# Interface edits in a nanobody against a DUF1934 protein

Target, a DUF1934 domain-containing protein from the Terrabacteria group: MNEKVRVYIEGIVRDGDDISPITTKAVGVYRNFKGRHIIRYKEPENEENKASINTIKISSGQVEMIKKGENSTHMVFDLSKQTYSSYDTPYGSLNFQINTSRINIEEKVREINIHMEYTLSLNDSHISDNQLIIKVTSN

Starting nanobody (VHH), numbered sequentially along the chain: QLQLVESGGGLVQAGGSLRLSCTASGSHVGMGWFRQGPGKEREFVAYIDTVDGSTYYADSVKGRFTISRDNAKNTLYLQMNSLKSEDTAVYYCAALRVSDKLTEVWGKGTRVTVSS

Modelled complex:
């Protein structure tokens, strides 16, 4: 993997029969640090999102997604246990329960492909069923 | 896909009352009202957490505005009482959608004009 990468993220929220994808395309920087894949990319402000600096950390049995900006998030995906994610909003912090049912990581010479399935809950109440597709490619 | 439809805006005299409605279709974790007055930036008005029902208000509307939600109809309300000319604005419904990140989804707005 070269240092410069393209990042494609597709967040799929299943709401009954309705599937609502949120797509992110960005240019970022890849590093291998102590055997972990670390991808950093910026998202500029648009009509739906504030500007942010984002990090994806891929390690044995775990994927982390960290967003820092006006609103900050830290998501941890782990097949072995339920995890918790905090979302900082202008109205307060939200703490979600994440139950991850699938993590598939495919590493190739010039790409890393991740497919995750998880549920989000708040105060033991189910919020959504989600899929997350991440593709990281180098030239 | 989360969609928001506002209604209930109009012309009202100072001291009067108006109720805004916003119907959401799709998954969300909180809903709120924002407004944008002439030549001003969009500002927070009120917010309700859809899970625990906690409410929050801007200082400028406390005691005059009440946010509420009908969970069965998936509808957000803003009861506006003792209206003042400075309440004149386009009022926007907003919702928080959660996926791999937190996204704010906005309605198209409903105009409120408070006349003397």
């Amino acid at each position: 993997m070269n240092e410069k990468v393209r990042v494609y993220i597709e967040g799929i929220v299943r709401d009954g029969d309705d599937i609502s994808p949120i797509t992110t395309k960005a240019v970022g920087v890849y590093r291998n640090f102590k055997g972990r894949h670390i991808i950093r990319y910026k998202e500029p402000e648009n009509e739906e999102n504030k500007a942010s600096i984002n990090t994806i950390k891929i390690s044995s049995g775990q994927v982390e997604m960290i967003k820092k900006g006006e609103n900050s998030t830290h998501m941890v995906f782990d097949l072995s246990k339920q995890t918790y994610s905090s979302y900082d909003t202008p109205y307060g912090s939200l703490n979600f329960q994440i139950n991850t049912s699938r993590i598939n990581i495919e590493e190739k010479v010039r790409e890393i492909n991740i497919h995750m399935e998880y549920t989000l809950s708040l105060n033991d109440s189910h919020i959504s069923d989600n899929q997350l597709i991440i593709k990281v490619t180098s030239n | 896909q989360l969609q928001l439809v506002e209604s209930g805006g109009g012309l009202v005299q100072a001291g009067g009352s108006l109720r805004l409605s916003c119907t959401a279709s799709g998954s969300h974790v909180g809903m709120g009202w924002f407004r944008q007055g002439p030549g001003k930036e969009r500002e927070f008005v009120a917010y309700i957490d859809t899970v625990d029902g906690s409410t929050y208000y801007a200082d400028s509307v406390k005691g005059r505005f009440t946010i509420s939600r009908d969970n069965a109809k998936n509808t957000l309300y803003l009861q506006m009482n003792s209206l003042k000319s400075e309440d004149t604005a386009v009022y926007y419904c907003a919702a928080l959608r959660v996926s791999d990140k937190l996204t704010e989804v906005w309605g198209k707005g409903t105009r409120v004009t408070v006349s003397s």

The structures and binding effects described here, however plausible, are computed rather than measured.

## The Tyr87 and Lys67 sites and neighboring target strands

The first variant puts isoleucine in place of binder Leu102, whose contacts are unknown because the starting design cannot be placed reliably on the target. It is expected to be a much stronger binder and becomes the running best. Ile102 rests against target Thr73, Met75, Tyr87 and Phe96, a largely hydrophobic patch that probably suits its branched shape.

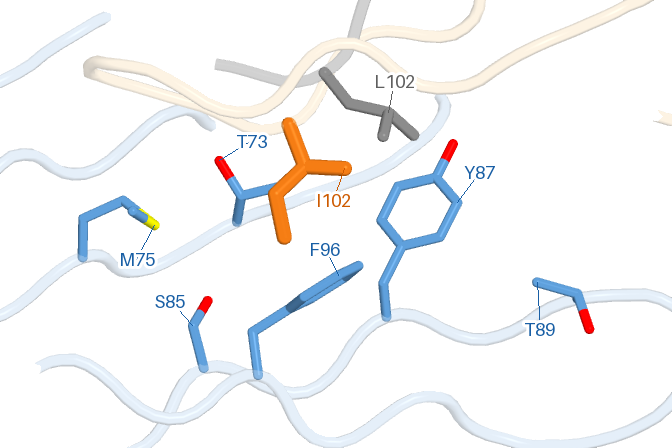
Isoleucine (orange) in place of Leu102 (gray), with target Thr73, Met75, Tyr87 and Phe96 (blue). Only one of the repeated predictions is pictured each time, with dashes for its possible hydrogen bonds; a bond that most other predictions lack is treated as absent in the text.

The next variant has alanine in place of Ser27, leucine in place of Arg97 and aspartate in place of Ser99. Ser27 contacts target Val13 and Ser20, Arg97 meets target Ile22, and the Ser99 backbone hydrogen-bonds to target Tyr118. Together the edits are expected to reduce affinity sharply. No reliable binding arrangement emerges, and no single edit can be blamed.

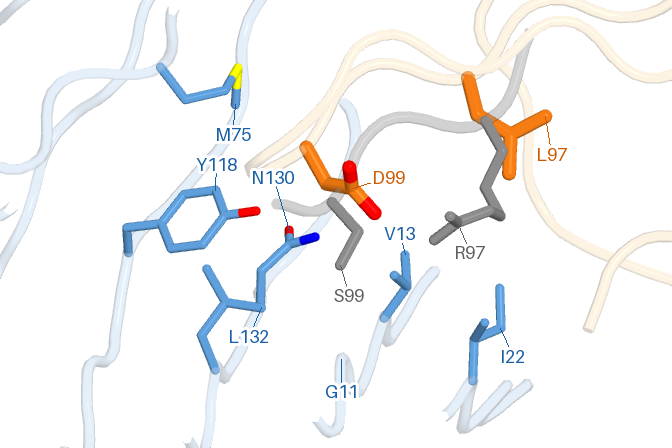
Aspartate in place of Ser99 and leucine in place of Arg97, overlaid on the earlier pose near target Ile22 and Tyr118.

Serine in place of Lys101 changes a residue that forms a salt bridge with target Glu43 and lies against target Lys67. This variant is expected to be a much weaker binder. Serine keeps only the Lys67 contact, and binder Ser27 loses its backbone hydrogen bond to target Ser20. These polar links may matter in this sequence context.

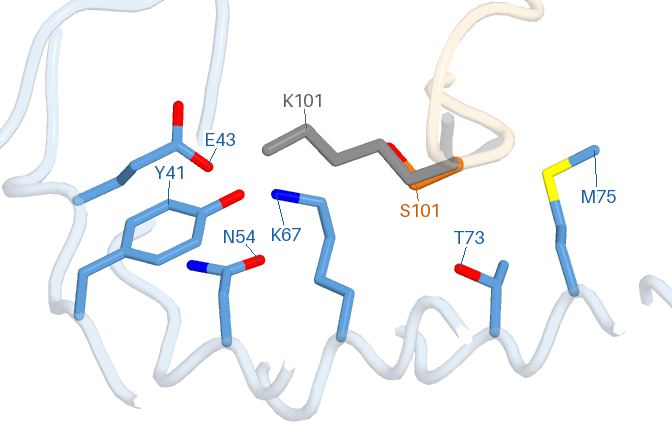
Serine in place of Lys101, with target Glu43 and Lys67.

Alanine in place of Ile102, on the hydrophobic patch, is paired with isoleucine in place of Thr103, which grazes target Asn49 and Lys67. The pair is expected to reduce affinity greatly. The binder can no longer be positioned with confidence, and either edit could be responsible.

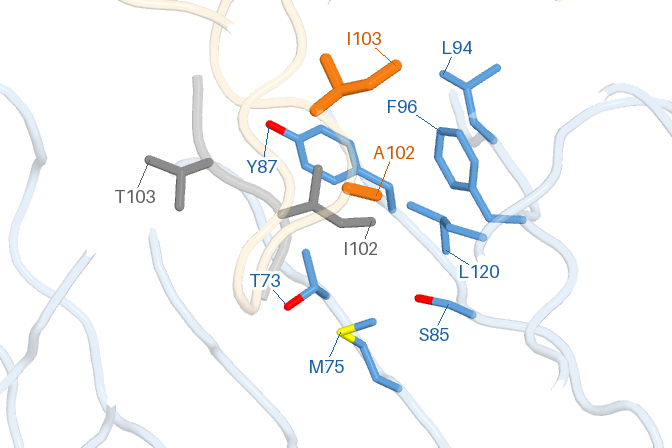
Alanine in place of Ile102 and isoleucine in place of Thr103, with target Met75, Tyr87 and Phe96.

Alone, alanine in place of Ile102 shortens the side chain touching target Thr73, Met75, Tyr87 and Phe96. The result is again expected to be a much weaker binder, with no dependable pose. A methyl group is probably too small to cover the patch.

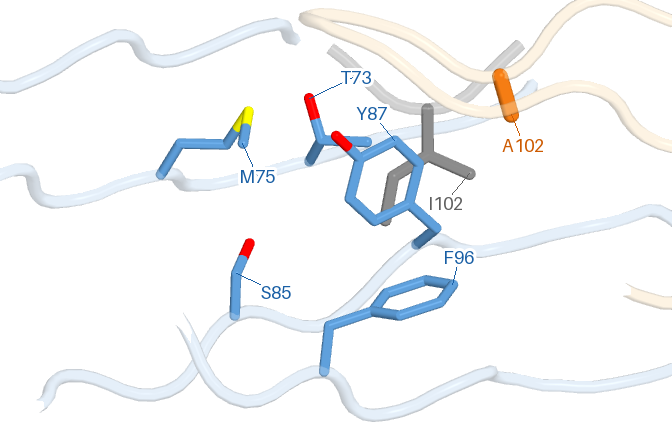
Alanine in place of Ile102, with target Thr73, Met75, Tyr87 and Phe96.

## Around target Asn123, Tyr87 and Ile22

Leucine in place of Asp49 alters a residue that only brushes target Asn123. The edit is expected to enhance affinity and joins the running best. Leu49 reaches target Leu94 and Leu122, while binder Val51 gains contact with target Ser125. The two target leucines plausibly prefer a hydrocarbon neighbor to a carboxylate, which is costly to remove from water.

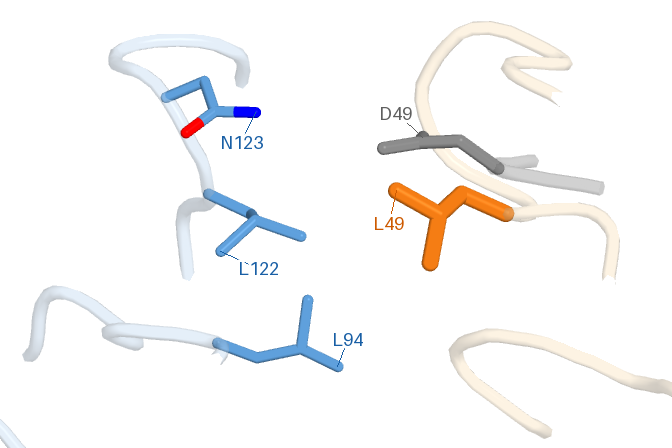
Leucine in place of Asp49, with target Leu94, Leu122 and Asn123.

Isoleucine in place of Leu96 and lysine in place of Arg97 change residues touching target Tyr87 and Ile22, respectively. Affinity is expected to stay about the same, and the running best stands. Both contacts persist, although binder Ser27 parts from target Val13. Conserved hydrophobicity and charge likely explain the tolerance.

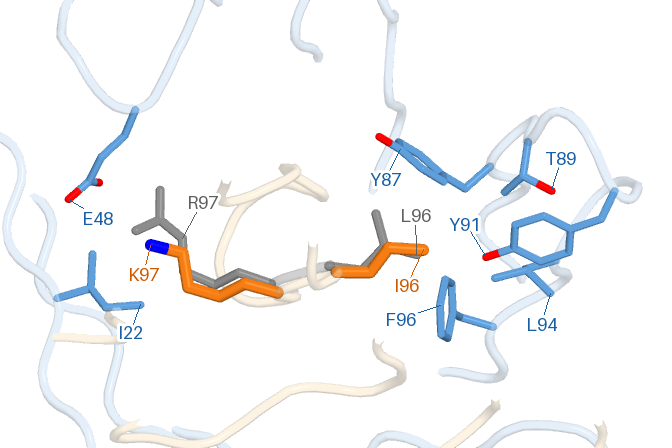
Isoleucine in place of Leu96 and lysine in place of Arg97, with target Ile22 and Tyr87.

Threonine in place of Asp52 removes a charge in marginal contact with target Asn123. This variant is expected to be a far weaker binder. Threonine makes the same faint contact, but the pose moves. Binder Lys101 gains hydrogen bonds to target Thr24 and Asn49, while binder Ser27, Phe44 and Val51 separate from target Val13, Pro90 and Ser125, respectively. The lost packing may outweigh the new bonds.

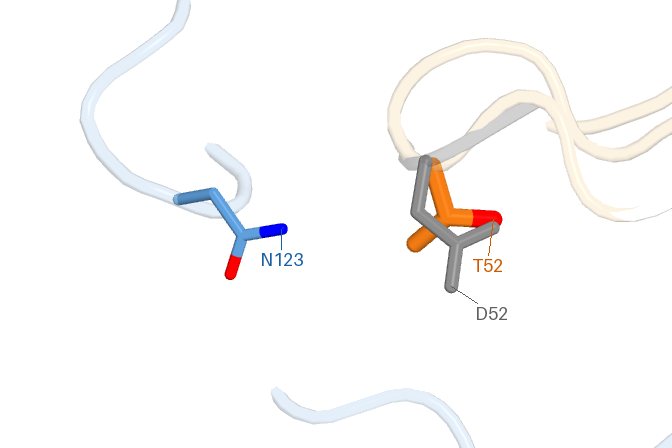
Threonine in place of Asp52 near target Asn123, with the earlier binder overlaid on the new pose.

Serine in place of Asp52 sets a smaller side chain beside target Asn123. It too is expected to reduce affinity substantially. Ser52 has no consistent target contact, and binder Ser27 again leaves target Val13. Aspartate appears important here, but its contacts do not explain why.

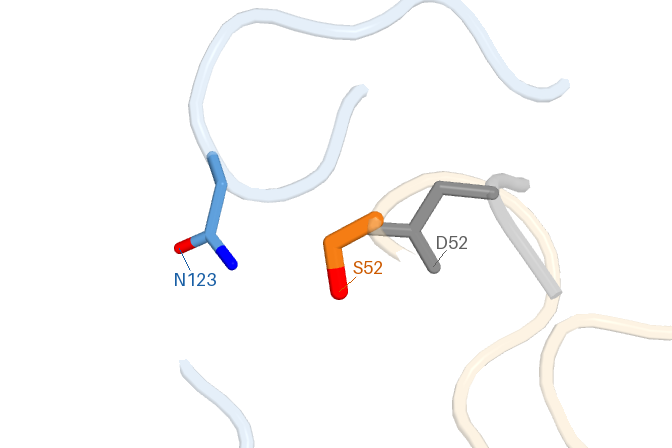
Serine in place of Asp52, with target Asn123.

## The target strands bearing Val13 and Ser20

One variant combines phenylalanine in place of Gly26, tyrosine in place of Ser99 and serine in place of Lys101. Gly26 skims target Ser20, the Ser99 backbone bonds to target Tyr118, and Lys101 engages target Glu43 and Lys67. The combination is expected to be a stronger binder and becomes the running best.

Tyr99 keeps the backbone bond, covers target Gly11, Ile12, Val13 and Ile22, and hydrogen-bonds to the backbone of target Ser20. Phe26 remains peripheral, and Ser101 retains only target Lys67. Binder Leu2 and Leu96 gain contacts with target Ile22 and Phe96, respectively, and the binder's Val98 backbone bonds to target Asn130. These additions may offset the missing salt bridge, though the credit cannot be divided among the edits.

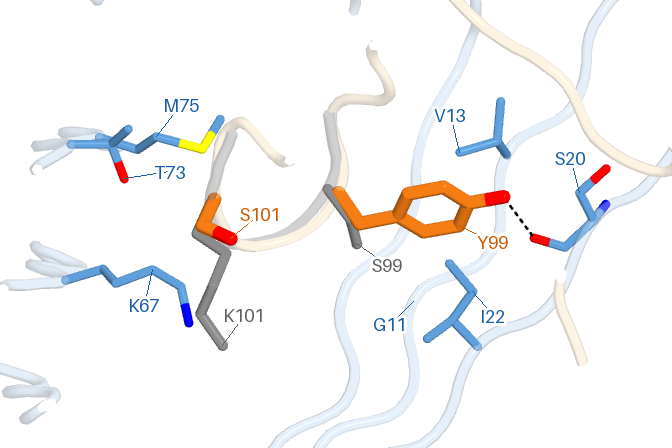
Tyrosine in place of Ser99 and serine in place of Lys101, with target Val13, Ser20, Ile22 and Lys67.

Next come glycine in place of Phe26, isoleucine in place of Val98 and glycine in place of Tyr99. Phe26 and Tyr99 make the contacts just described, and Val98 sits against target Met75, Phe96 and Leu120. The edits are expected to reduce affinity markedly. Ile98 touches target Val13 and Leu120 and lacks the bond to Asn130, while the glycines make little or no contact. Binder Asp100 also approaches target Glu43, so repulsion may compound the lost packing, despite new backbone bonds to target Glu48 and Asn49.

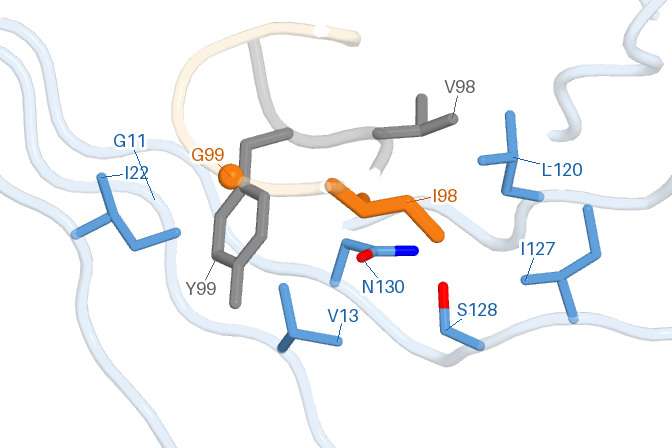
Glycine in place of Tyr99 and isoleucine in place of Val98, with target Val13, Ile22, Leu120 and Asn130.

Leucine in place of Ser27, which touches target Val13, accompanies serine in place of Tyr99, which spans target Gly11 to Val13, Ser20 and Ile22. This pair is expected to enhance affinity, and both edits are carried forward. Leu27 lies across target Val13, Arg14, Asp18, Ile19 and Ser20, with a backbone hydrogen bond to the last. Ser99 keeps its bond to target Tyr118, while binder Arg97 now reaches target Val13 and the backbones of Gly11 and Ser20. Leucine and arginine seem to take over much of the tyrosine's role.

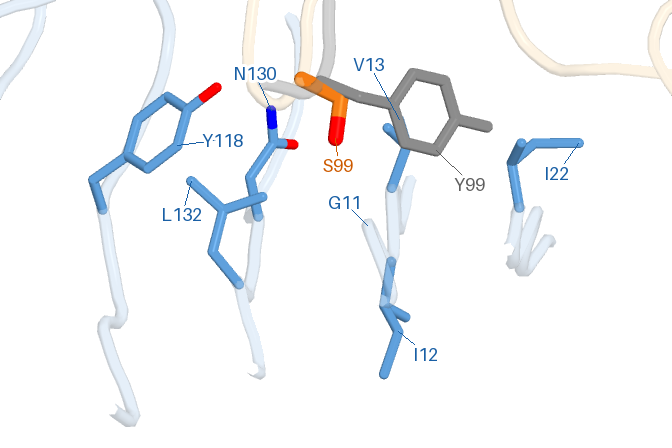
Serine in place of Tyr99, with target Gly11, Val13, Ile22 and Tyr118.

## The hydrophobic surface around target Leu94 and Phe96

Asparagine in place of Phe26 and valine in place of Leu49 change residues that graze target Ser20 and rest on target Leu94, respectively. The variant is expected to be a much weaker binder. Asn26 meets target Ser20 more fully, but Val49 only brushes target Leu122, and binder Gln1 and Leu2 release target Ile22. Valine may be too short, although its effect is not isolated.

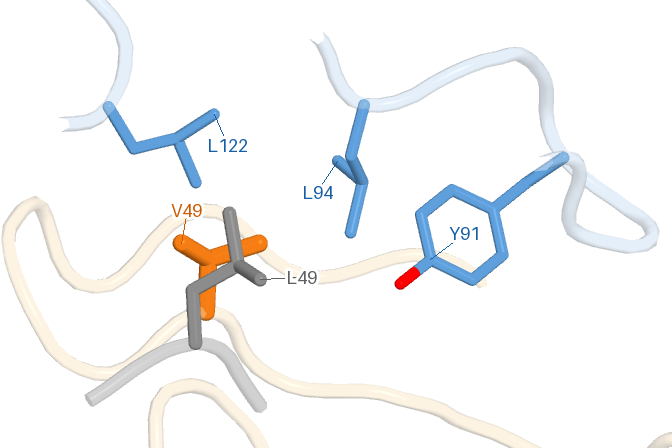
Valine in place of Leu49, with target Leu94 and Leu122.

Isoleucine in place of Val98, now alone, enlarges a residue that contacts target Met75, Phe96 and Leu120 and bonds through its backbone to target Asn130. It is expected to reduce affinity steeply. Ile98 touches only target Val13 and Leu120, and binder Leu27 loses target Arg14 and Asp18. The site apparently lacks room for one more carbon.

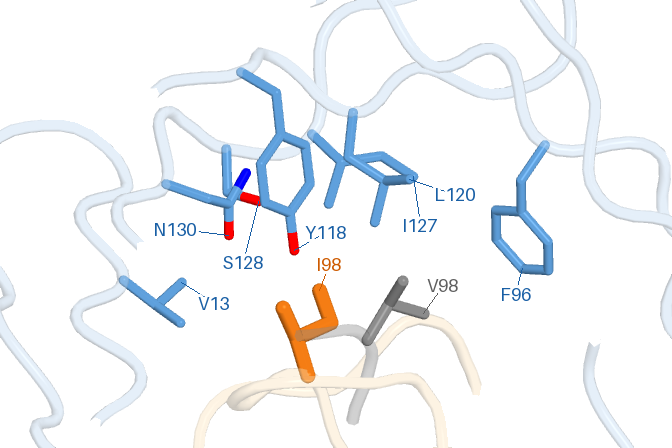
Isoleucine in place of Val98, with target Val13, Phe96, Leu120 and Asn130.

Tryptophan in place of Ile102 changes the side chain facing target Thr73, Tyr87 and Phe96. A far weaker binder is expected. Tryptophan keeps those partners and adds target Leu120, but the binder's N-terminus detaches from target Ile22 and Thr23. The bulky ring may alter how the whole nanobody sits.

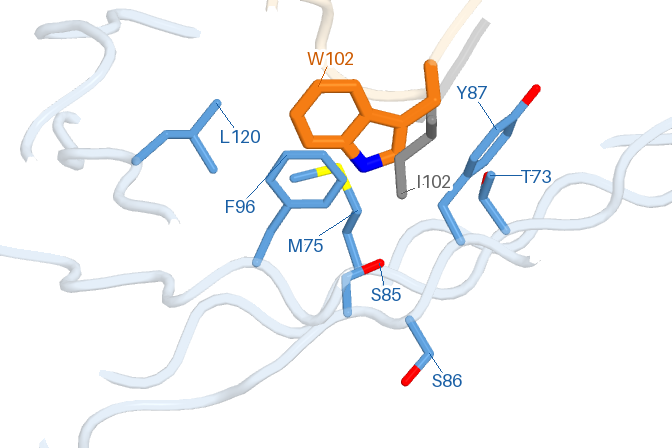
Tryptophan in place of Ile102, with target Thr73, Tyr87, Phe96 and Leu120.

Another variant carries proline in place of Tyr47, lysine in place of Val98 and phenylalanine in place of Ile102. Tyr47 packs against and hydrogen-bonds to target Tyr91, and the other two flank target Phe96. These edits are expected to reduce affinity greatly. The pose changes: Pro47 lacks the hydrogen bond, Lys98 forms a salt bridge with target Asp15, and Phe102 leaves target Thr73 and Tyr87. The new charge pair probably cannot repay the disrupted packing.

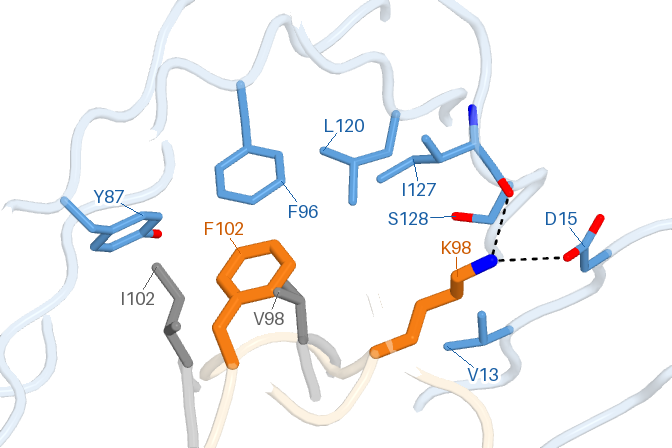
Lysine in place of Val98 and phenylalanine in place of Ile102 near target Asp15, Phe96 and Leu120, with the earlier binder overlaid on the new pose.

## The whole interface

The best design overall differs from the start at Phe26, Leu27, Leu49, Ser101 and Ile102, and is expected to be a much stronger binder.

Its sequence: QLQLVESGGGLVQAGGSLRLSCTASFLHVGMGWFRQGPGKEREFVAYILTVDGSTYYADSVKGRFTISRDNAKNTLYLQMNSLKSEDTAVYYCAALRVSDSITEVWGKGTRVTVSS

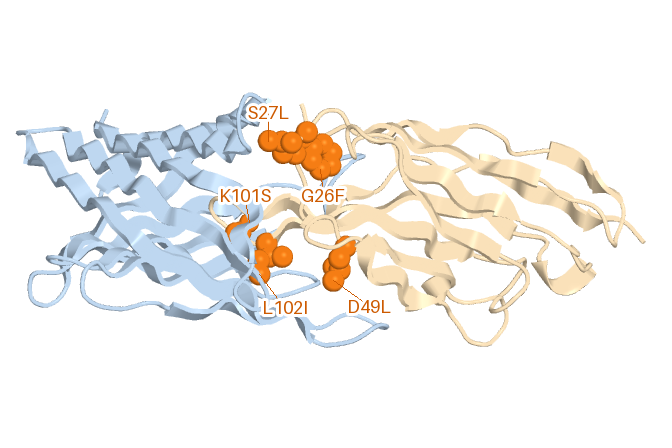
The final complex, with the target pale blue, the binder pale orange and side chains that differ from the start as orange spheres.

The predictions favor closely sized aliphatic side chains on the binder: Ile102 against target Thr73, Tyr87 and Phe96, Val98 against target Met75, Phe96 and Leu120, and Leu49 against target Leu94. Binder Leu27 and Arg97 cover the target's Val13 and Ser20 strands, and binder Tyr47 meets target Tyr91, although their individual contributions are not isolated. Backbone hydrogen bonds from binder positions 98 and 99 to target Asn130 and Tyr118 support this packing.

The predictions also favor keeping Asp52 over serine or threonine. They argue against alanine or tryptophan at 102, enlarging Val98, and removing Lys101 without compensating contacts elsewhere.